# A minibinder against a streptococcal glycosyltransferase

Our target is a glycosyltransferase from Streptococcus, possibly just one domain of it: MKVNILMSTYNGQQFLAEQIRSIQDQSYTDWTLFIRDDGSSDNTKEILKDFEHQDSRIHLIDSDKSDNLGVIKSFHKLVNHHRADYYFFSDQDDVWLPNKLELSLKEAQNYLADLPLMVYM

Our starting design is a minibinder of 87 residues: QRFKLQEAIIRFKPDDDDDDDDELLRALADIALEISAIFPDNLPQLQDISFSVSFDDITYSVHLDPDGNVVVTSDESTEPRLFRIVR

Computed backbone of the complex, before any changes:
């Protein structure tokens, strides 16, 4: 079972590190975090590079580009970058409770696998 | 309280050889974004509306069928795609 977490960032230096740490602190640990920076001008890209270096589950995409695509197109690139069984979305500034992944994955298992599923928690 | 993108989880394994599945996955992400913008209330209220979104020159129509499934069609596809939204 492959779990992808998708995050788009833009000028997030104030809260970004706390957000990523809340993902690193999840009770469910078998995830991959893909992050696309949408053309930040603050310290966001430096913060992201540090996290990618220290945690092998964290990957930056389009790091050699500076395009500001907007949130919709940024998530398009993220969602199609690597295929998974589950796709989670993260804001850069709304920290996760420690059991969010665990509880969300458990809830999704209560629904048949006959159709693509979207769960709002 | 409004819906937020991070409250949405998608379970969908696209077929590696099916470009239509890649398009559906993008559409699901776009629908999650639009729900957070259009419907600040609980998902059961989606039954009262249908809407269209356009991304990359593809238009997606979203509505409920009589069985309560969310139906997505695109102007590039002649076949509707079904998925389930729950809370």
């Amino acid at each position: 079972m492959k779990v992808n977490i998708l995050m788009s960032t833009y000028n997030g230096q104030q809260f970004l590190a706390e957000q990523i740490r809340s993902i690193q602190d999840q009770s469910y640990t078998d995830w991959t975090l893909f992050i696309r920076d949408d053309g930040s001008s603050d310290n966001t890209k430096e913060i992201l590079k540090d996290f990618e270096h220290q945690d092998s589950r964290i990957h930056l995409i389009d790091s050699d580009k500076s395009d500001n695509l907007g949130v919709i197109k940024s998530f398009h690139k993220l969602v199609n970058h690597h295929r998974a069984d589950y796709y989670f979305f993260s804001d850069q500034d709304d920290v996760w409770l420690p059991n969010k992944l665990e509880l969300s994955l458990k809830e999704a298992q209560n629904y048949l696998a006959d159709l693509p599923l979207m769960v709002y928690m | 309280q409004r819906f937020k993108l991070q409250e949405a989880i998608i379970r969908f394994k696209p077929d590696d050889d099916d470009d239509d599945d890649d398009e559906l996955l993008r559409a699901l992400a776009d629908i999650a974004l639009e729900i957070s913008a259009i419907f600040p209330d609980n998902l059961p209220q989606l039954q009262d509306i249908s809407f269209s979104v356009s991304f990359d020159d593809i238009t997606y129509s979203v509505h409920l069928d009589p069985d309560g499934n969310v139906v997505v069609t695109s102007d590039e596809s002649t076949e509707p795609r079904l998925f389930r939204i729950v809370r």

Let's take the site in three parts. One target strand runs from Y86 to S90, with R83 and D85 in the loop before it and D91 and D94 in the loop after. Another runs from L117 to Y120. Then there is a helical surface carrying V71, I72, F75, H76, V79 and N80.

The binder's strand 1 makes backbone hydrogen bonds to both target strands, its strand 5 pairs along target P116 to Y120, and its helix 1 lies against the helical surface. All the structures and binding effects we discuss are computed predictions, with nothing measured at the bench. Each trial is compared with the parent sequence, meaning the best design up to that point.

## The strands and their surroundings

We begin with L5Q/F12Y/L82V, which is strongly disfavored by the calculation. In the parent sequence, the binder's loop residue L5 rests against target F75 and F89. F12, just after strand 1, touches target P116 and shares a backbone hydrogen bond with target D85, while L82 in strand 5 meets target L115. The variant has no reliable placement, so we cannot read new contacts. A polar glutamine beside two aromatic rings is a reasonable suspect, but any of the three mutations could be responsible.

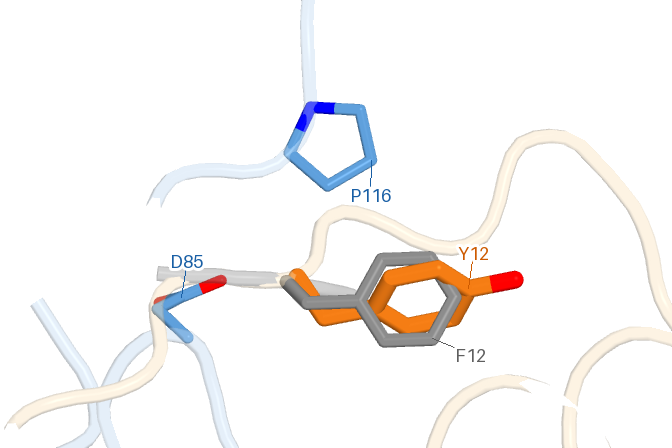
Binder F12Y beside target D85 and P116, with the old side chain in gray, the new one in orange and target residues in blue. Only one of the repeated predictions is pictured each time, with dashes for its possible hydrogen bonds; only those that persist from model to model count as bonds in the text.

Trial 2, I31L, leaves predicted binding about the same. The isoleucine, in helix 1, only grazes target Y120, whereas the leucine settles against target M118. Moving the branch of this side chain gives it a new neighbor without a clear benefit, so we keep the parent sequence.

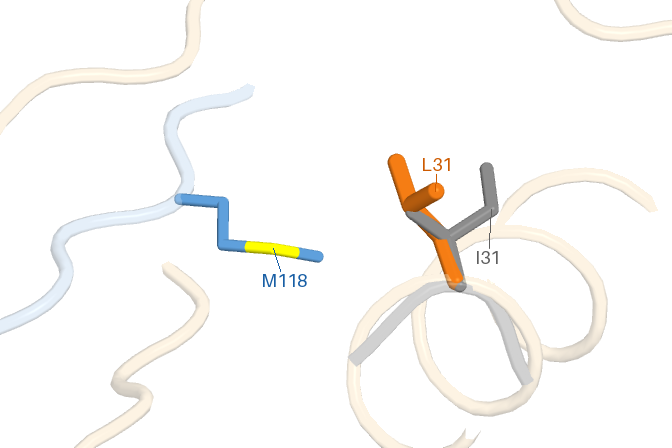
Binder I31L with target M118.

With L43F/R84T, trial 3 is predicted to bind much more weakly. Binder L43 lies in a loop with no lasting target contact. R84, in strand 5, forms a salt bridge with target D114, leans on L117 and pairs with the backbone of P116 and M118. Threonine could keep the backbone bonds but not the salt bridge, and a larger residue at 43 might disturb the binder's own fold. The variant's position is too uncertain to tell these explanations apart.

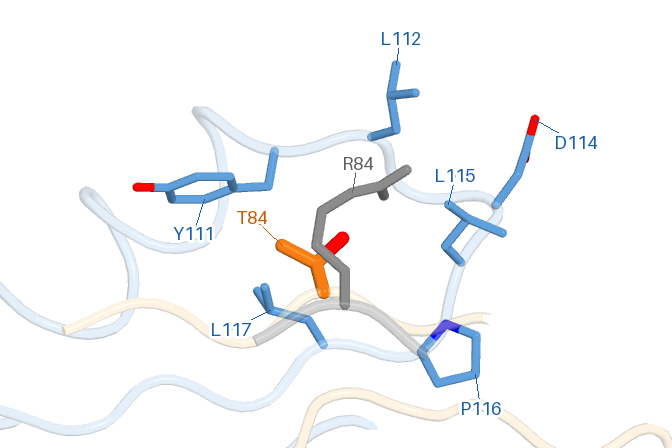
Binder R84T among target Y111, L112, D114, L115, P116 and L117.

Trial 4 makes one mutation in strand 1, R11I, and it is predicted to destabilize the complex severely. Consider how much this arginine does. It lies against target Y86, A113 and L117, pairs with the backbone of L117, and hydrogen-bonds to the backbone of A108, Y111 and L112. Arginine is well suited to reaching the carbonyls left free where a helix ends. An isoleucine side chain is short and cannot donate a hydrogen bond, which probably explains why no convincing bound arrangement emerges.

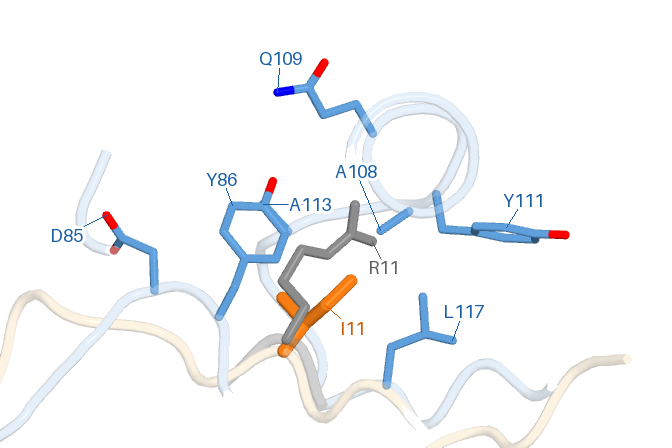
Binder R11I with target D85, Y86, A108, Q109, Y111, A113 and L117.

Trial 5 is R11I/K13R, and the calculation disfavors it heavily. The binder's loop residue K13 forms a salt bridge with target D85, and arginine would preserve that charge. But the complex is again poorly defined, suggesting that an arginine two positions along cannot replace the one at 11.

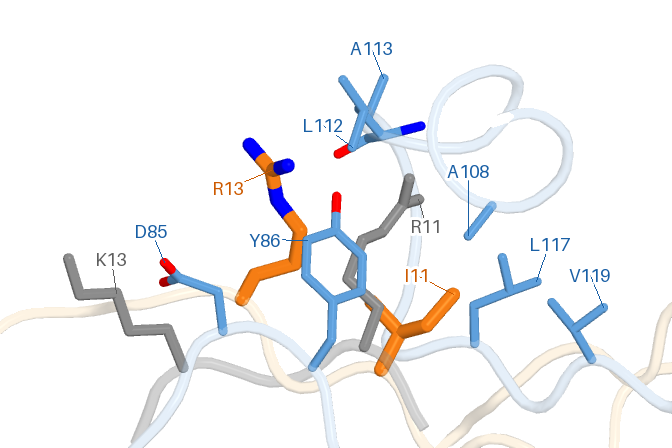
Binder R11I/K13R with target D85, Y86, A108, L112, A113, L117 and V119.

In trial 6, L28I/V86M brings a large loss in predicted binding. L28, in helix 1, normally touches target M118. V86, in strand 5, nestles among target Y111, L117 and V119 while its backbone pairs with M118 and Y120. Compact, beta-branched valine suits a strand, and the longer methionine may crowd this spot. Still, we have no trustworthy structure for the variant, and L28I may share the blame.

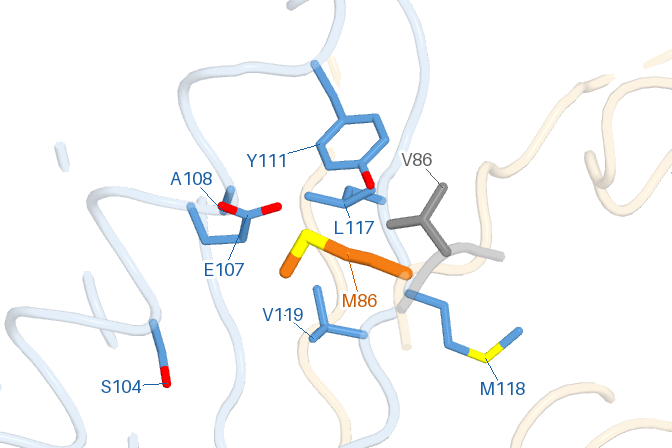
Binder V86M with target S104, E107, A108, Y111, L117, M118 and V119.

Trial 7, D56N, is neither favored nor disfavored by the calculation. Neutralizing this binder loop residue removes its salt bridge with target K73, and the asparagine finds no regular partner. Binder R87 also loses its contact with target Y120. We can infer that the salt bridge contributes little, as is common when water competes for both charges. The parent sequence stands.

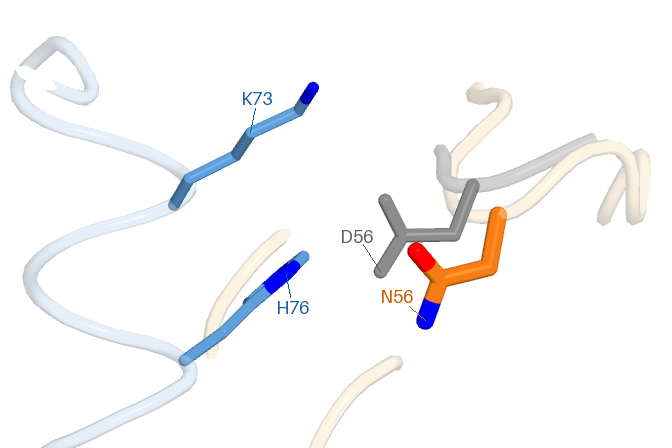
Binder D56N near target K73 and H76.

For trial 8 we have R11I/R87Y, predicted to bind far more weakly. R87 is the binder's terminal residue and rests on target Y120. A tyrosine could in principle stack there, but the calculation cannot place this variant with any certainty. Since R11I alone has a similar effect, we learn little about position 87.

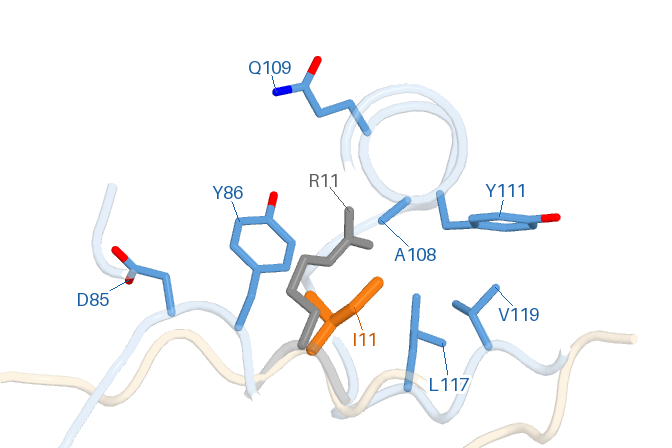
Binder R11I with target D85, Y86, A108, Q109, Y111, L117 and V119.

## Helix 1, strand 1 and the loop between them

Trial 9 introduces L25I, which is predicted to destabilize the complex greatly. From helix 1, the leucine reaches target V79 and Y87, linking the helical surface to a strand. With isoleucine, no dependable binding mode appears. The two residues have the same size, so shape is the likely issue: isoleucine branches next to the backbone, fills space differently and is less comfortable in a helix.

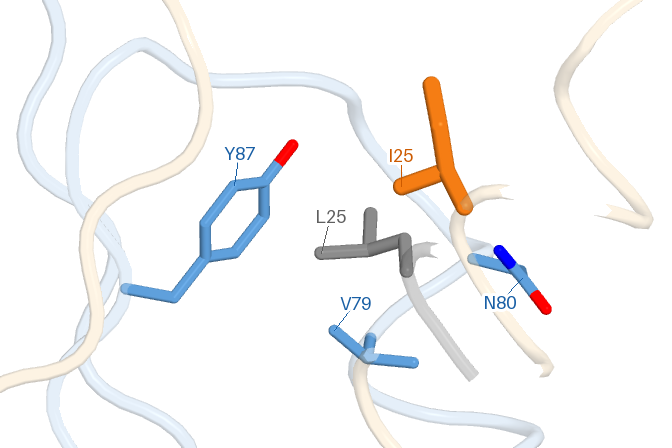
Binder L25I, with the variant laid onto the earlier design's pose, beside target V79, N80 and Y87.

Next comes R11V/D17S in trial 10, strongly disfavored by the calculation. The binder's loop residue D17 only brushes target R83, while valine at 11, like isoleucine, cannot supply the arginine's hydrogen bonds to the target backbone. The new contacts are unresolved, but losing R11 is the likelier cause.

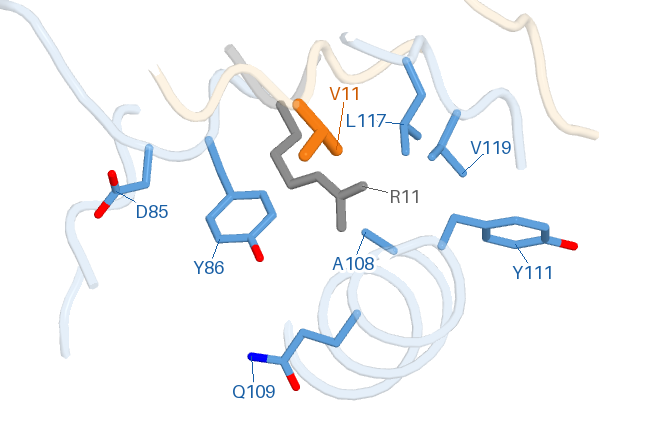
Binder R11V with target D85, Y86, A108, Q109, Y111, L117 and V119.

Trial 11 introduces A29V, and the design is predicted to bind much more tightly. The alanine, in helix 1, touches only target F89. Valine keeps that contact and reaches target H76 and V79 too, so its two extra methyl groups seem to fill spare room in the interface.

Elsewhere, binder Q6 gains contact with target F89 and W96, and the backbone of binder R26 hydrogen-bonds to target H76. Binder D30 and R87 stop packing against target H76 and Y120, respectively. A29V joins the parent sequence.

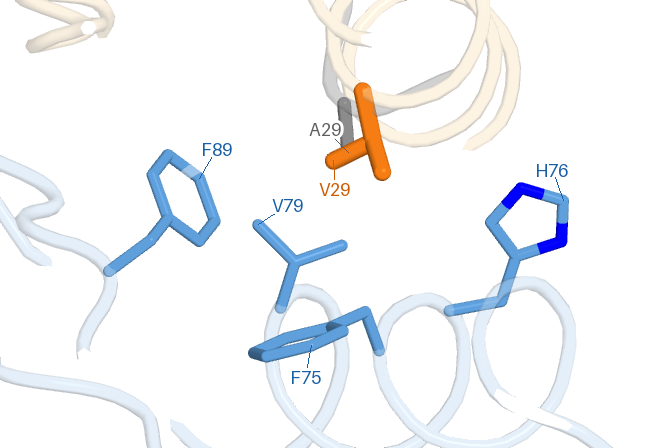
Binder A29V with target F75, H76, V79 and F89.

Trial 12, I9M/A32S/L33F, is favored by the calculation. In strand 1, methionine keeps the isoleucine's contacts with target F88, S104 and V119, including the backbone bond to V119, and extends to Y86. In helix 1, S32 behaves much like the alanine, touching target M118 and bonding through its backbone to Y120. Where L33 meets only target I72, the broader ring of F33 covers V71, I72 and F75.

Fuller hydrophobic packing at 9 and 33 is a plausible explanation, although no mutation is tested alone. All three are carried forward.

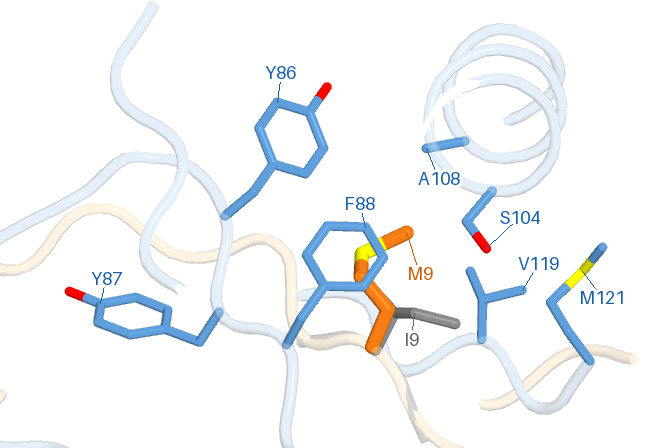
Binder I9M with target Y86, Y87, F88, S104, A108, V119 and M121.

In trial 13, P14Y/I49V is predicted to stabilize the complex. The proline, in the loop after strand 1, rests against target R83. Tyrosine preserves this contact and adds a hydrogen bond to target Y87. Position 49, in strand 2, has no persistent target contact with either side chain.

Nearby, binder M9 gains target A108 and binder F12 gains target Y87. Binder Q6 exchanges its bonds to the backbone of target D91 and D94 for one to the D91 side chain, and no longer lies against D94. The tyrosine offers the more visible explanation, but V49 could act through the fold. Both enter the parent sequence.

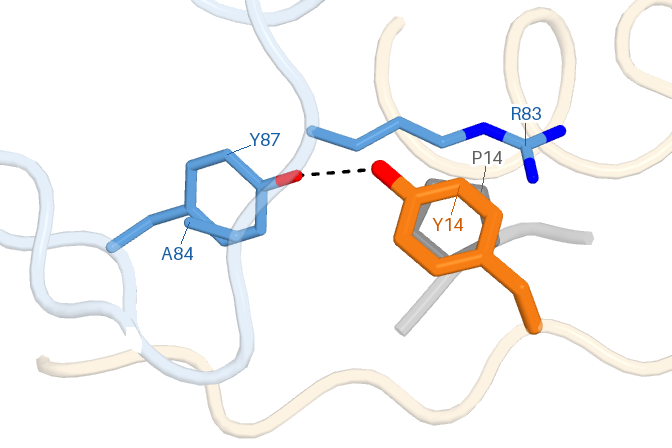
Binder P14Y with target R83, A84 and Y87.

## The N-terminal loop and the length of helix 1

Trial 14 is E7P, and it is predicted to bind more weakly. This glutamate, just before strand 1, sits close to the like charge of target D94, but it also shares a backbone hydrogen bond with target M121. Proline removes both and lies against target F89 and Y120 instead.

The segment rearranges: binder A8 now pairs with target V119 and touches M121, while binder L5 leaves target F75 and F89. Proline's rigid ring and missing amide hydrogen may cost more than relieving the repulsion gains. We keep E7.

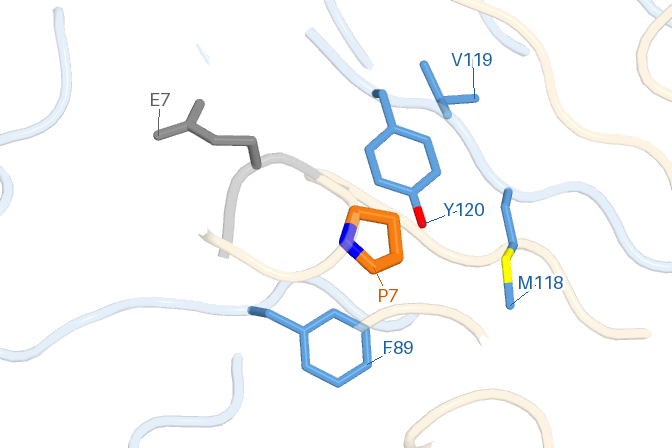
Binder E7P, with the old binder laid onto the new pose, beside target F89, M118, V119 and Y120.

Trial 15 combines E7P/Y14D/V29A and is heavily disfavored by the calculation. P7 touches target Y120 but again lacks the bond to M121, and binder L5 again loses its aromatic partners. D14 gives up the tyrosine's contacts with target R83 and Y87 and brings a negative charge near target D85. A29 no longer holds target F75 and H76, the valine's partners in the current parent sequence. Each change could contribute, and we cannot apportion the loss.

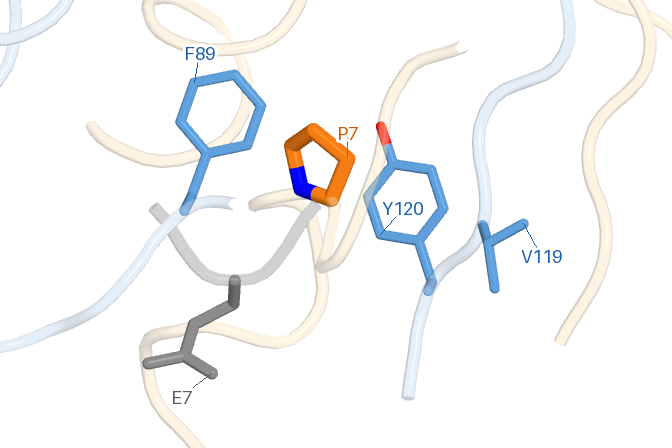
Binder E7P, with the old binder laid onto the new pose, beside target F89, V119 and Y120.

Trial 16 applies I31L to the current parent sequence, and here it is predicted to destabilize the complex greatly. Neither side chain now has a consistent target contact. Elsewhere, binder Q6 and R26 lose hydrogen bonds to target D91 and H76, binder V29 shifts from target F75 toward V79 and F89, and binder R84 gains a salt bridge with target D114. These mixed changes don't explain so large an effect. Recall that the same mutation is neutral in trial 2: tolerance in one background need not carry over to another.

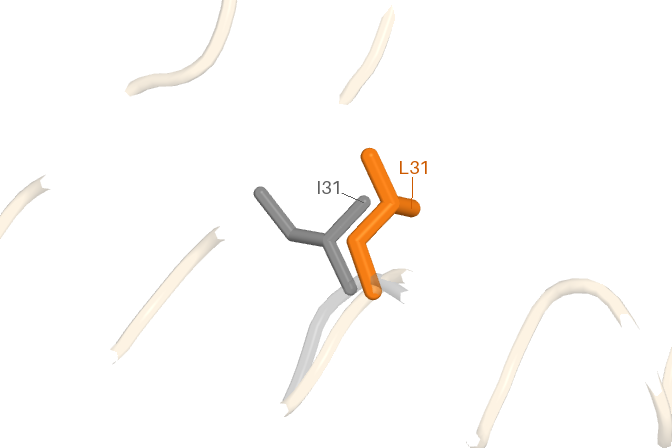
Binder I31L, with no target residue close enough to be drawn.

With S36A, trial 17 shows essentially no change in predicted binding. Neither residue engages the target from this position in helix 1. Alanine generally suits a helix better than serine, but that brings no evident advantage here, and the parent sequence keeps S36.

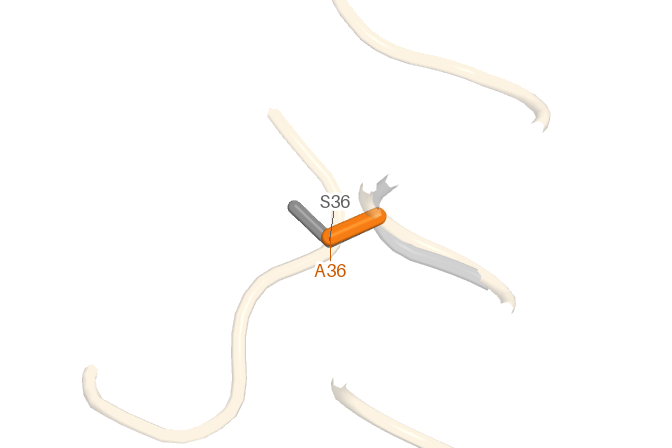
Binder S36A, with no target residue near enough to be shown.

Trial 18, Q6R, is predicted to bind far more weakly. The glutamine, in the N-terminal loop, lies against target D91 and hydrogen-bonds to it, while its backbone bonds to target K100. Arginine replaces all this with a salt bridge to D91. Further away, binder V29 trades target F75 for V79 and F89, and binder I35 meets target Y120. Opposite charges look attractive on paper, but the shorter, neutral side chain apparently fits better, perhaps in part because the positive K100 is close.

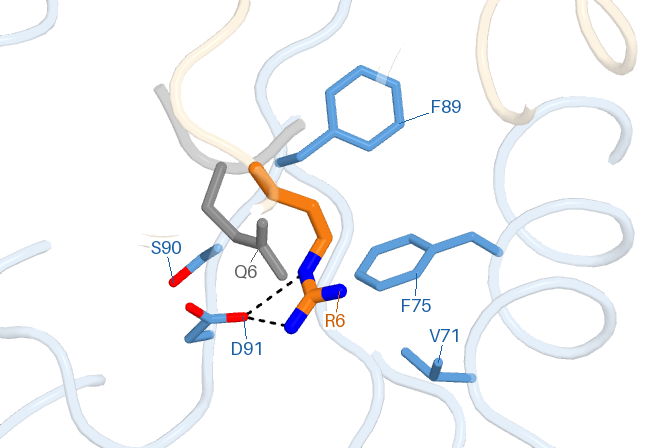
Binder Q6R with target V71, F75, F89, S90 and D91.

In trial 19, the calculation strongly disfavors F12H/L25Y/V29A. H12 keeps the backbone bond to target D85 but loses the phenylalanine's packing against Y87 and P116. Y25 retains target V79 and Y87 and adds N80, while A29 lets go of target F75 and H76 and only skims V79. Binder D22 and R26 also lose their backbone bonds to target N80 and H76. A bulkier residue at 25 and a smaller one at 29 may seat the helix poorly, though the three effects cannot be separated.

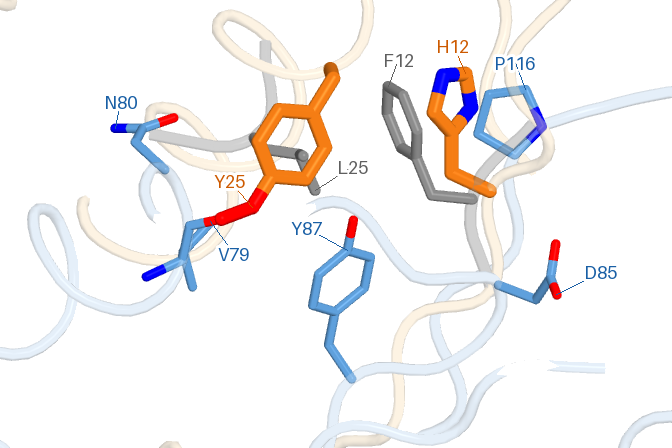
Binder L25Y and F12H with target V79, N80, D85, Y87 and P116.

## The whole interface

The best design overall comes from trial 13. It carries I9M/P14Y/A29V/A32S/L33F/I49V, has a confidently modelled interface, and is predicted to bind much more tightly than the starting design.

Here is its sequence: QRFKLQEAMIRFKYDDDDDDDDELLRALVDISFEISAIFPDNLPQLQDVSFSVSFDDITYSVHLDPDGNVVVTSDESTEPRLFRIVR

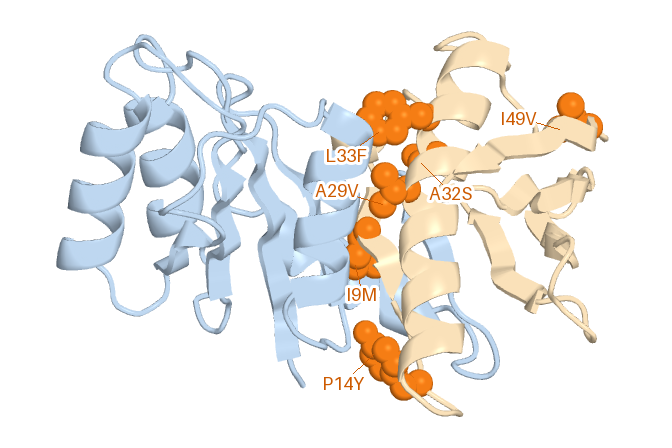
The whole final complex, with the target in pale blue, the binder in pale orange and the side chains that differ from the start as orange spheres.

So what does this target want from a binder? The predictions favor backbone pairing through binder strands 1 and 5, supported by hydrophobic side chains at 9, 10, 85 and 86. They favor arginine at 11, reaching the backbone of target A108, Y111 and L112. Every variant with isoleucine or valine there is strongly disfavored.

Along helix 1, they favor closely fitted hydrophobic shapes: leucine at 25 against target V79 and Y87, and valine at 29 against target F75 and H76. That valine is the only gain traced to a single mutation. Methionine at 9, phenylalanine at 33 and a hydrogen-bonding tyrosine at 14 extend the interface, though each is favored only as part of a group. In the N-terminal loop, the preferred design has leucine at 5 on the target's aromatic rings and a neutral glutamine at 6 beside target D91.

The predictions argue against arginine at 6, proline at 7, isoleucine at 25 and, in the improved background, leucine at 31. More tentatively, they discourage an acidic residue at 14, near target D85. At the positions tested, they appear to favor good packing and intact backbone hydrogen bonds over an extra salt bridge.